Designing a minibinder for a PepSY domain-containing protein

The target is a PepSY domain-containing protein from Hyphomicrobiaceae.

Target sequence: MPDARAQAPLQVTAAQASEDETPADIIAVQIRKQGYECTNPKSAKRDPEASKPDLPVWILTCENATYRVRLVGNMADHVEKL

Starting binder sequence: PSMKRLIKLLETDPKKAEEELAKFIKENPDLDEEDIEDLAILQMGEEVPPKEIKKMKKRMKKFIKKVFKKVKKN

Modelled complex:
């Protein structure tokens, strides 16, 4: 029945060592530092209509929620759960 | 390979930094130059001293622009 458990510990090789870091992963790390929950980030897209110079706004889609994230330098200045 | 290491690679091994960035761009075809810059700057945070951030940001923008044009042209 469950072969998944046997794969998870021993398959640390490919999935964990090979980091296919996506834009969603990058932004999720930042908002998690700021106290927001993001489970399995799926996608992140720039919102060009909401963005301003030096104030990019991204739509981060997680499994648990979708966020509008405004970035200021190396930080998320504003995080809005949609 | 992540954009986190890109800042360090740019200092130590620019050819590998170029290869890593090109791969990231190819894997994320919906991202434009500005998107790549925003993500790179986001990851600079704790690795770049505050006084160096502005200078590194400028260098990173030039580097990303160069690689982006290369990848999009083939």
């Amino acid at each position: 029945m469950p072969d998944a458990r046997a794969q998870a510990p021993l398959q640390v090789t490919a999935a964990q060592a090979s980091e296919d870091e996506t834009p969603a992963d990058i932004i999720a790390v930042q908002i998690r530092k700021q106290g927001y929950e993001c489970t399995n980030p799926k996608s992140a897209k720039r919102d060009p209509e909401a963005s301003k110079p030096d104030l990019p706004v991204w739509i981060l889609t997680c499994e648990n929620a979708t966020y509008r994230v405004r970035l200021v330098g190396n930080m998320a200045d504003h995080v809005e759960k949609l | 390979p992540s954009m986190k290491r890109l800042i360090k690679l740019l200092e130590t091994d620019p050819k590998k930094a170029e290869e890593e960035l090109a791969k990231f761009i190819k894997e994320n075809p919906d991202l434009d130059e500005e998107d790549i810059e925003d993500l790179a700057i986001l990851q600079m945070g704790e690795e770049v001293p505050p006084k160096e951030i502005k200078k590194m940001k400028k260098r990173m923008k030039k580097f990303i622009k160069k690689v982006f044009k290369k990848v999009k042209k083939n």

All structures and binding effects described here are predicted by computation rather than measured in a laboratory.

1. Problem: The starting design is the first baseline. Its Ser2, in the N-terminal loop, grazes the target's Glu21. Would Ser2Gln be a predicted step backward? Solution: No, more like standing still. The longer glutamine brushes the target's Ser18, Glu19 and Glu21, apparently too lightly to matter. The baseline stays.

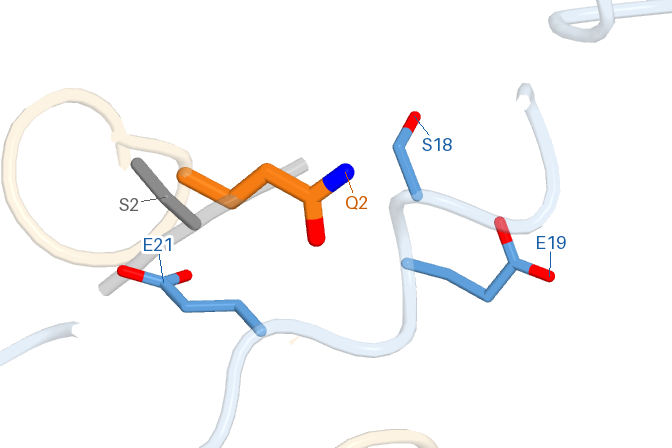
Ser2Gln near the target's Ser18, Glu19 and Glu21, with the old binder laid onto the new pose; close-ups show the old side chain gray, the new one orange and target residues blue. Dashes in these pictures mark polar contacts in a single prediction; the text counts only contacts that most of the models share.

2. Problem: In the binder's third helix, Asp35 lies against the target's Arg46 and Trp58, forming a salt bridge with the arginine, while Ile41 rests on the target's Gly73. Are Asp35Tyr and Ile41Leu together expected to increase affinity? Solution: No; a large decrease is expected, and the binder can no longer be placed reliably. Replacing a small acid with a bulky ring is a plausible cause, but the pair cannot be separated here. Both are dropped.

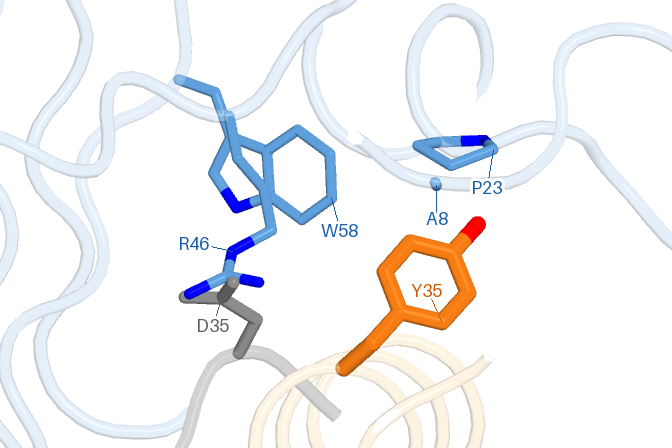
Asp35Tyr with the target's Ala8, Pro23, Arg46 and Trp58.

3. Problem: Lys23, in the binder's second helix, has no lasting contact with the target. Does Lys23Arg clear the bar of matching the baseline's predicted binding? Solution: Yes, it roughly matches it. Arginine keeps the positive charge and just reaches the target's Asp20, and the backbone of binder Gly45 gains a hydrogen bond to the target's Asn74. Neither brings an evident benefit, so the baseline stands.

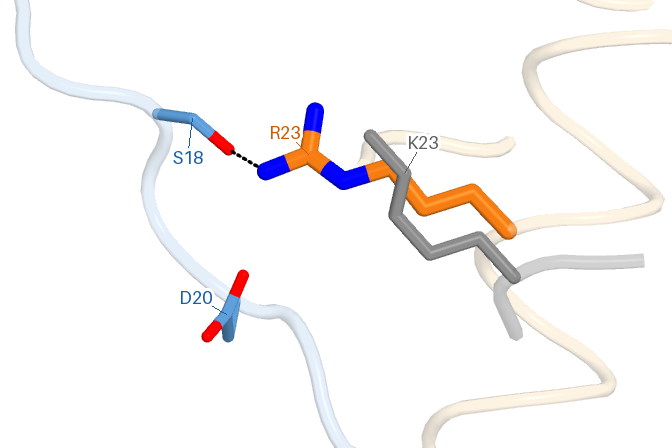
Lys23Arg with the target's Ser18 and Asp20.

4. Problem: Binder Ile41 sits against Gly73 in a target loop. Is the Ile41Val variant predicted to hold on as well as the baseline? Solution: Yes, about as well. Valine meets both Gly73 and the neighboring Asn74, so a slightly smaller branched hydrophobic side chain seems sufficient. The baseline keeps isoleucine.

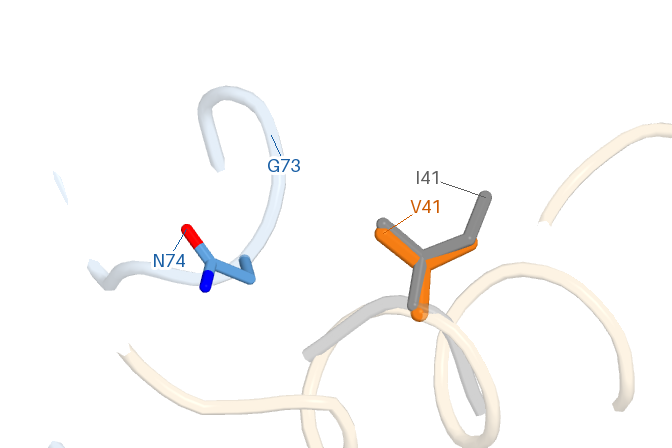
Ile41Val with the target's Gly73 and Asn74.

5. Problem: Asp38, in the binder's third helix, forms a salt bridge with the target's Arg46 and leans on its Pro56. Estimate whether Asp38Ser improves, impairs or maintains binding. Solution: It likely maintains it. Serine loses the bridge and only skims Pro56, while binder Glu46 settles against the target's Lys33. Binder Glu34 and Asp35 remain available to Arg46, which may make this acid dispensable. The mutation is not retained.

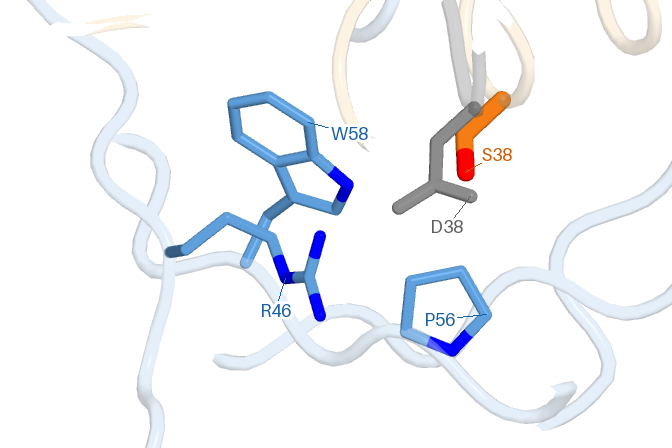
Asp38Ser with the target's Arg46, Pro56 and Trp58.

6. Problem: Binder Asp35 pairs with the target's Arg46 and touches its Trp58. Would Asp35Trp set predicted binding back? Solution: Yes, it worsens greatly, and no trustworthy arrangement of the complex emerges. The large, uncharged ring probably suits neither the space nor the nearby positive charge. This suggests that tyrosine alone could have accounted for variant 2. Aspartate stays.

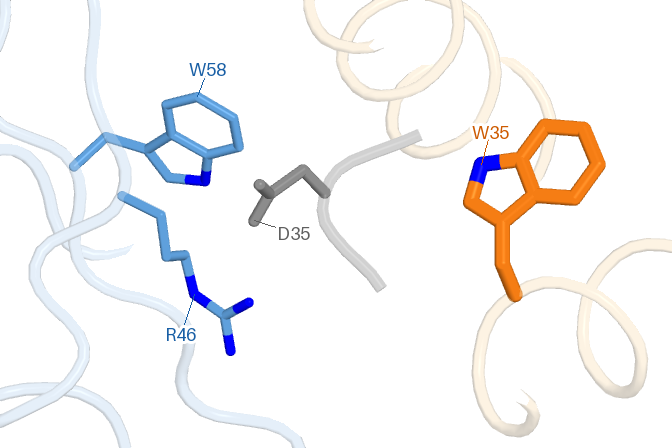
Asp35Trp laid onto the earlier design's pose, with the target's Arg46 and Trp58.

7. Problem: Leu6, in the binder's first helix, makes no consistent contact with the target. Is Leu6Ala expected to raise affinity? Solution: Yes, an increase is expected. Alanine makes no steady contact either, but binder Glu27 no longer sits close to the target's like-charged Asp20. The smaller side chain may let the helices shift and ease that repulsion, though the link is indirect. This variant becomes the baseline.

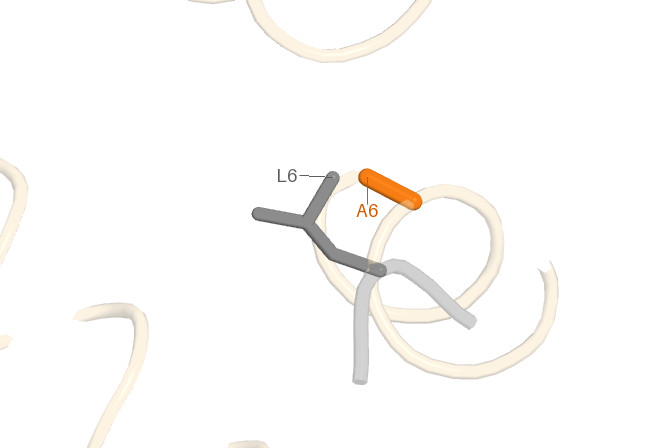
Leu6Ala, with no target residue close enough to be drawn.

8. Problem: Glu34, in the binder's third helix, forms a salt bridge with the target's Arg46. Is Glu34Leu predicted to be at least as good as the baseline? Solution: Yes, it is about level. Leucine finds no regular partner, and binder Ile41 loses its contact with the target's Gly73. As in variant 5, the remaining acids probably satisfy Arg46. The baseline is unchanged.

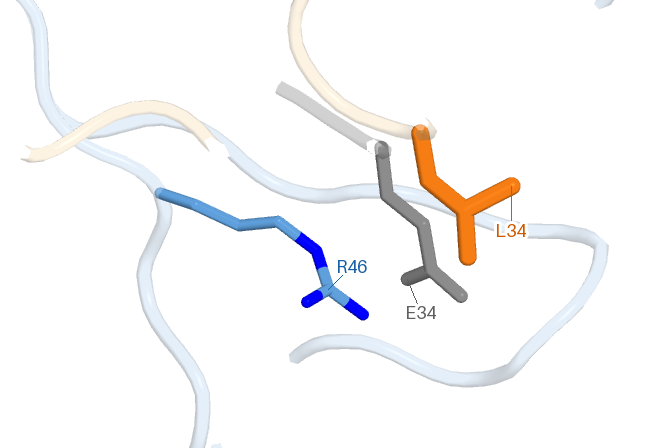
Glu34Leu with the target's Arg46.

9. Problem: Lys8, in the binder's first helix, does not regularly meet the target. Does the modelled Lys8Arg variant hold on as well as before? Solution: Yes, about equally well. Arginine preserves the charge and likewise stays out of the interface. Binder Arg5 gains a salt bridge with the target's Glu19, without a discernible payoff. Lysine is kept.

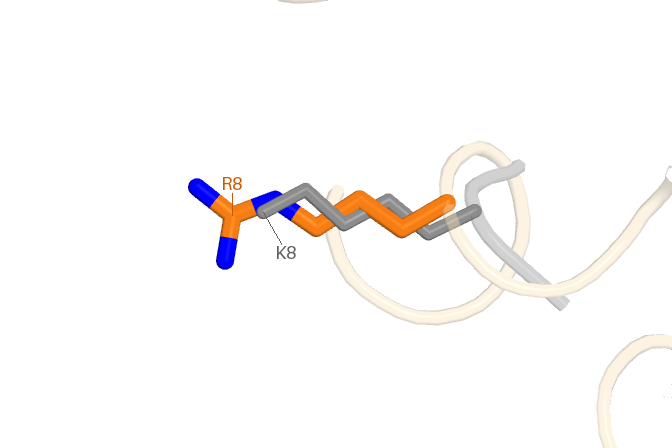
Lys8Arg, with no target residue near enough to be shown.

10. Problem: In the current baseline, Asp35 still bridges to the target's Arg46 and rests on its Trp58. Predict whether Asp35Met improves, impairs or maintains binding. Solution: It likely impairs it severely, leaving the binder without a dependable position. Methionine is flexible and slimmer than the rings tried earlier, so the missing negative charge looks like a shared problem, although extra length may also count. The mutation is discarded.

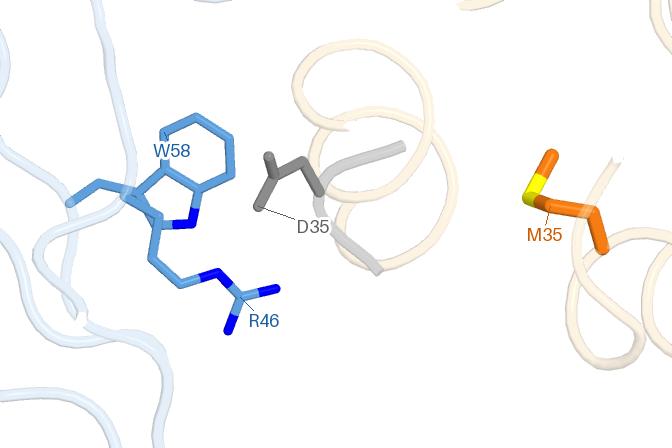
Asp35Met laid onto the earlier design's pose, with the target's Arg46 and Trp58.

11. Problem: Phe24, in the binder's second helix, covers the target's Pro23 and Ile26. Leu39, in the third, nestles among the target's Pro23, Ile26, Ile27 and Trp58. Would Phe24Leu with Leu39Val be a predicted step backward? Solution: Yes, a large one, and the binding geometry becomes uncertain. Both mutations shrink side chains over the same hydrophobic patch, probably leaving it underfilled. Their separate effects are unknown, and neither is kept.

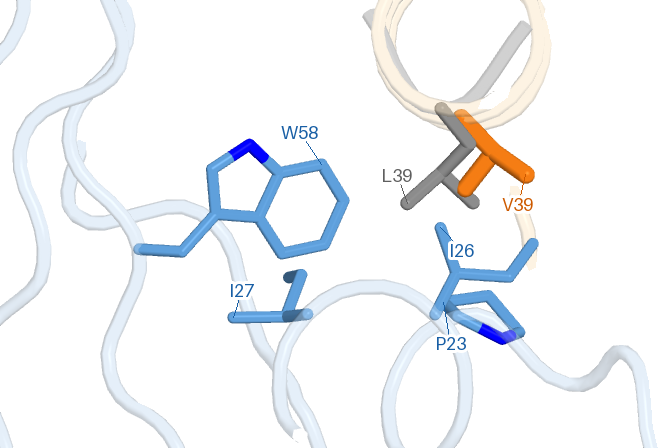
Leu39Val with the target's Pro23, Ile26, Ile27 and Trp58.

12. Problem: Leu31, in the loop between the binder's second and third helices, lies against the target's Pro23 and Trp58. Is Leu31Glu expected to increase affinity? Solution: No; a steep decrease is expected. Glutamate still meets Pro23 but loses Trp58. Binder Leu42 also loses the target's Met75, though binder Gln43 gains contact with its Ile26. A charged group is probably a poor cover for this nonpolar surface. Leucine stays.

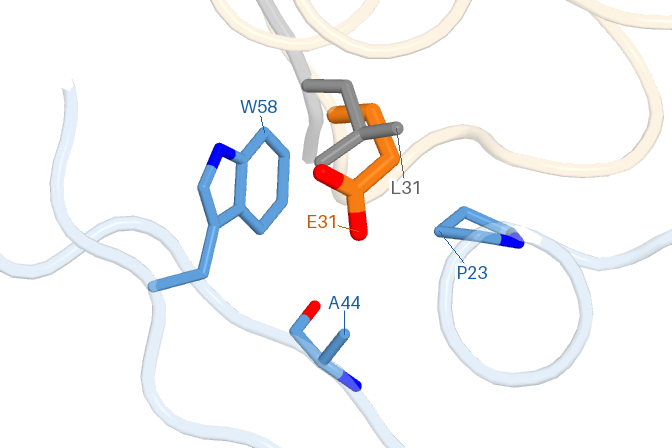
Leu31Glu with the target's Pro23, Ala44 and Trp58.

13. Problem: Binder Asp35 has its salt bridge to the target's Arg46 and its contact with Trp58. Does Asp35Glu reach the baseline's level of predicted binding? Solution: Yes, it roughly matches it. Glutamate lies against both residues, although the salt bridge is no longer seen. Binder Asn28 and Leu31 lose contact with the target's Pro23 and Trp58, respectively, while binder Pro1 meets the target's Glu21 and binder Arg5 bridges to its Glu19. Of the replacements tried at 35, only this acid is tolerated, suggesting that negative charge matters more than one exact bridge. The baseline keeps aspartate.

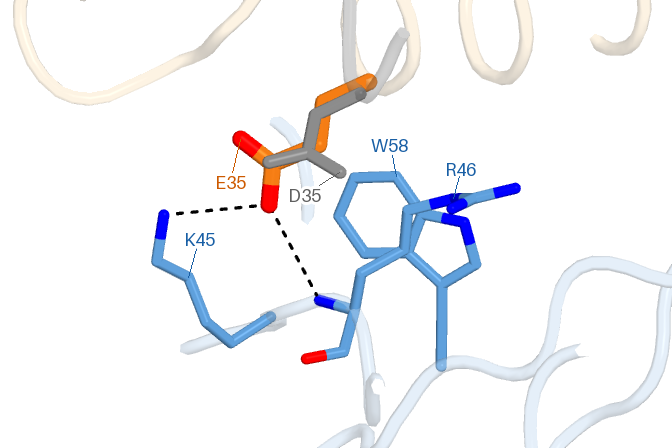
Asp35Glu with the target's Lys45, Arg46 and Trp58.

14. Problem: Neither Lys23 in the binder's second helix nor Glu47 in its third has a stable target contact. With Lys23Arg and Glu47Val together, is the binder predicted to hold on as well as before? Solution: Yes, and even better. Arginine grazes the target's Gln16, and valine has no steady partner. Elsewhere, binder Ser2 and Gln43 gain hydrogen bonds to the target's Glu21, and Gln43 settles on its Ile26. These contacts may explain the gain. Lys23Arg alone was neutral on an earlier baseline, which hints at a role for Glu47Val, but valine is never tested alone. Both enter the baseline.

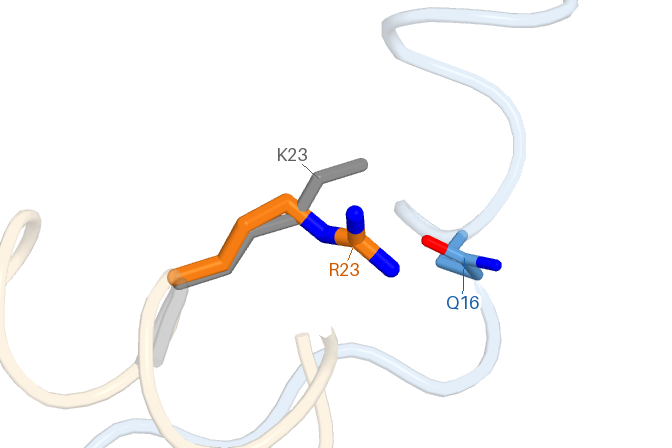
Lys23Arg with the target's Gln16.

15. Problem: Ile53, in the binder's fourth helix, only brushes the target's Asn74. Estimate whether Ile53His improves, impairs or maintains binding. Solution: It likely improves it. Histidine touches Asn74 just as lightly, so the contacts do not explain the gain. A more polar side chain may simply suit this edge of the interface. The mutation joins the baseline.

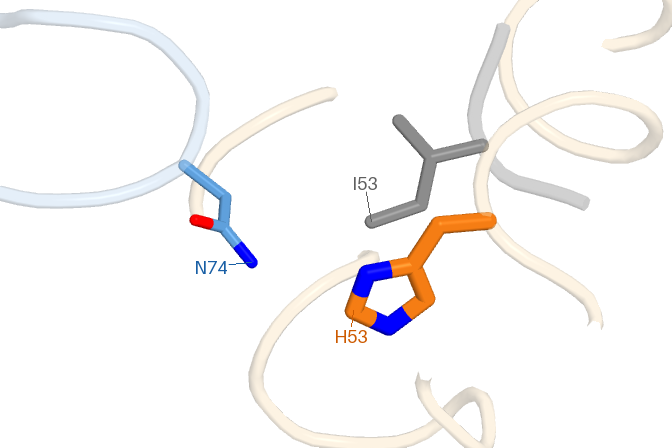
Ile53His with the target's Asn74.

16. Problem: Gly45, in the binder's third helix, makes faint contact with the target's Asn74. Would Gly45Ala be a step backward in predicted binding? Solution: Yes, binding worsens. Alanine presses against Asn74, while the distant binder Ser2 loses its close packing with the target's Glu21. The added methyl group may nudge the binder out of its preferred position, so a fuller contact need not help. Glycine stays.

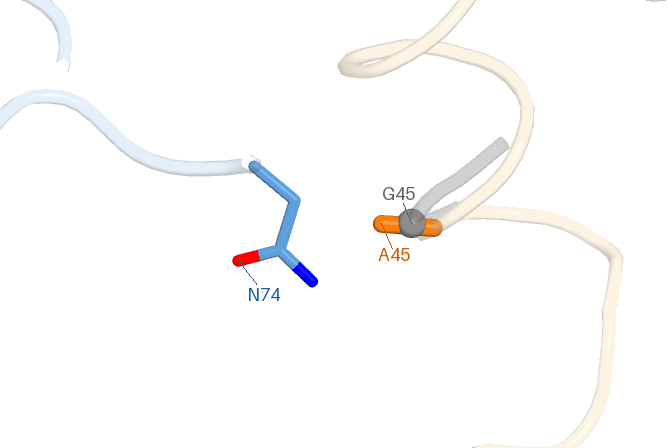
Gly45Ala with the target's Asn74.

17. Problem: Binder Ser2 now lies against the target's Glu21 and forms hydrogen bonds with it and with the backbone of Glu19. Is Ser2Ala expected to increase affinity? Solution: No; a large decrease is expected. Alanine keeps no steady contact, and binder Pro1 loses its backbone hydrogen bond with Glu21, merely resting against it instead. The serine hydroxyl probably anchors the N-terminus. Glutamine was tolerated in variant 1, but it is also polar, and this network had not yet formed. Serine is retained.

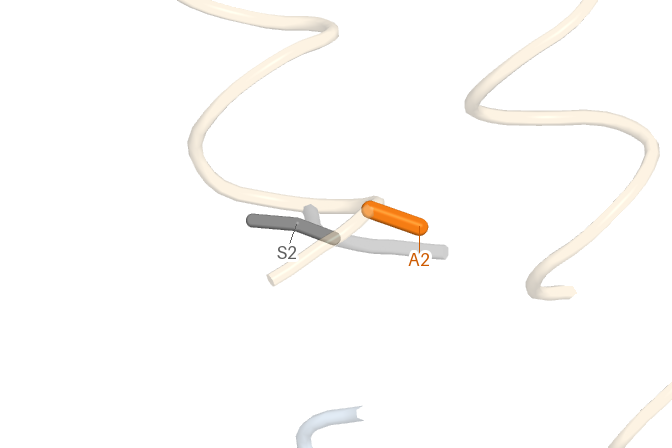
Ser2Ala with the old binder laid onto the new pose, and no target residue close enough to be drawn.

The best design overall is variant 15, carrying Leu6Ala, Lys23Arg, Glu47Val and Ile53His. Its modelled interface is confident, and it is predicted to bind far better than the starting design.

Final binder sequence: PSMKRAIKLLETDPKKAEEELARFIKENPDLDEEDIEDLAILQMGEVVPPKEHKKMKKRMKKFIKKVFKKVKKN

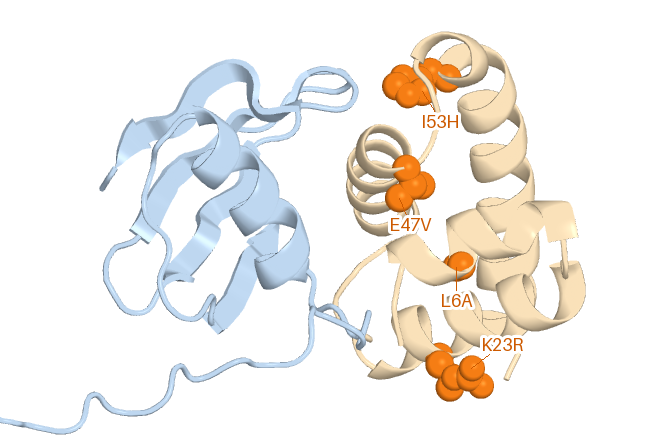
The whole final complex, with the target pale blue, the binder pale orange and the side chains that differ from the start as orange spheres.

For this target, the predictions favor full hydrophobic coverage of Pro23, Ile26, Ile27 and Trp58, supplied by binder Phe24, Leu31 and Leu39. Binder Leu42, never varied, extends that coverage to the target's Leu71 and Met75, and binder Glu46, also untested, pairs with the target's Lys33. Facing the target's Arg46, they favor an acid at binder position 35, whereas the acids at 34 and 38 can each be spared singly. At the target's Glu19 and Glu21, they favor hydrogen bonding through binder Ser2, supported by the N-terminal backbone and Gln43. Beside the target's Asn74, they prefer glycine at binder position 45 and histidine at 53, and accept isoleucine or valine at 41.

The predictions argue against large uncharged residues at binder position 35, glutamate at 31, shrinking 24 and 39 together, adding a methyl group at 45, and removing the hydroxyl at 2 once it is engaged. With the main contacts preserved, the predicted gains come from positions that touch the target lightly or not at all.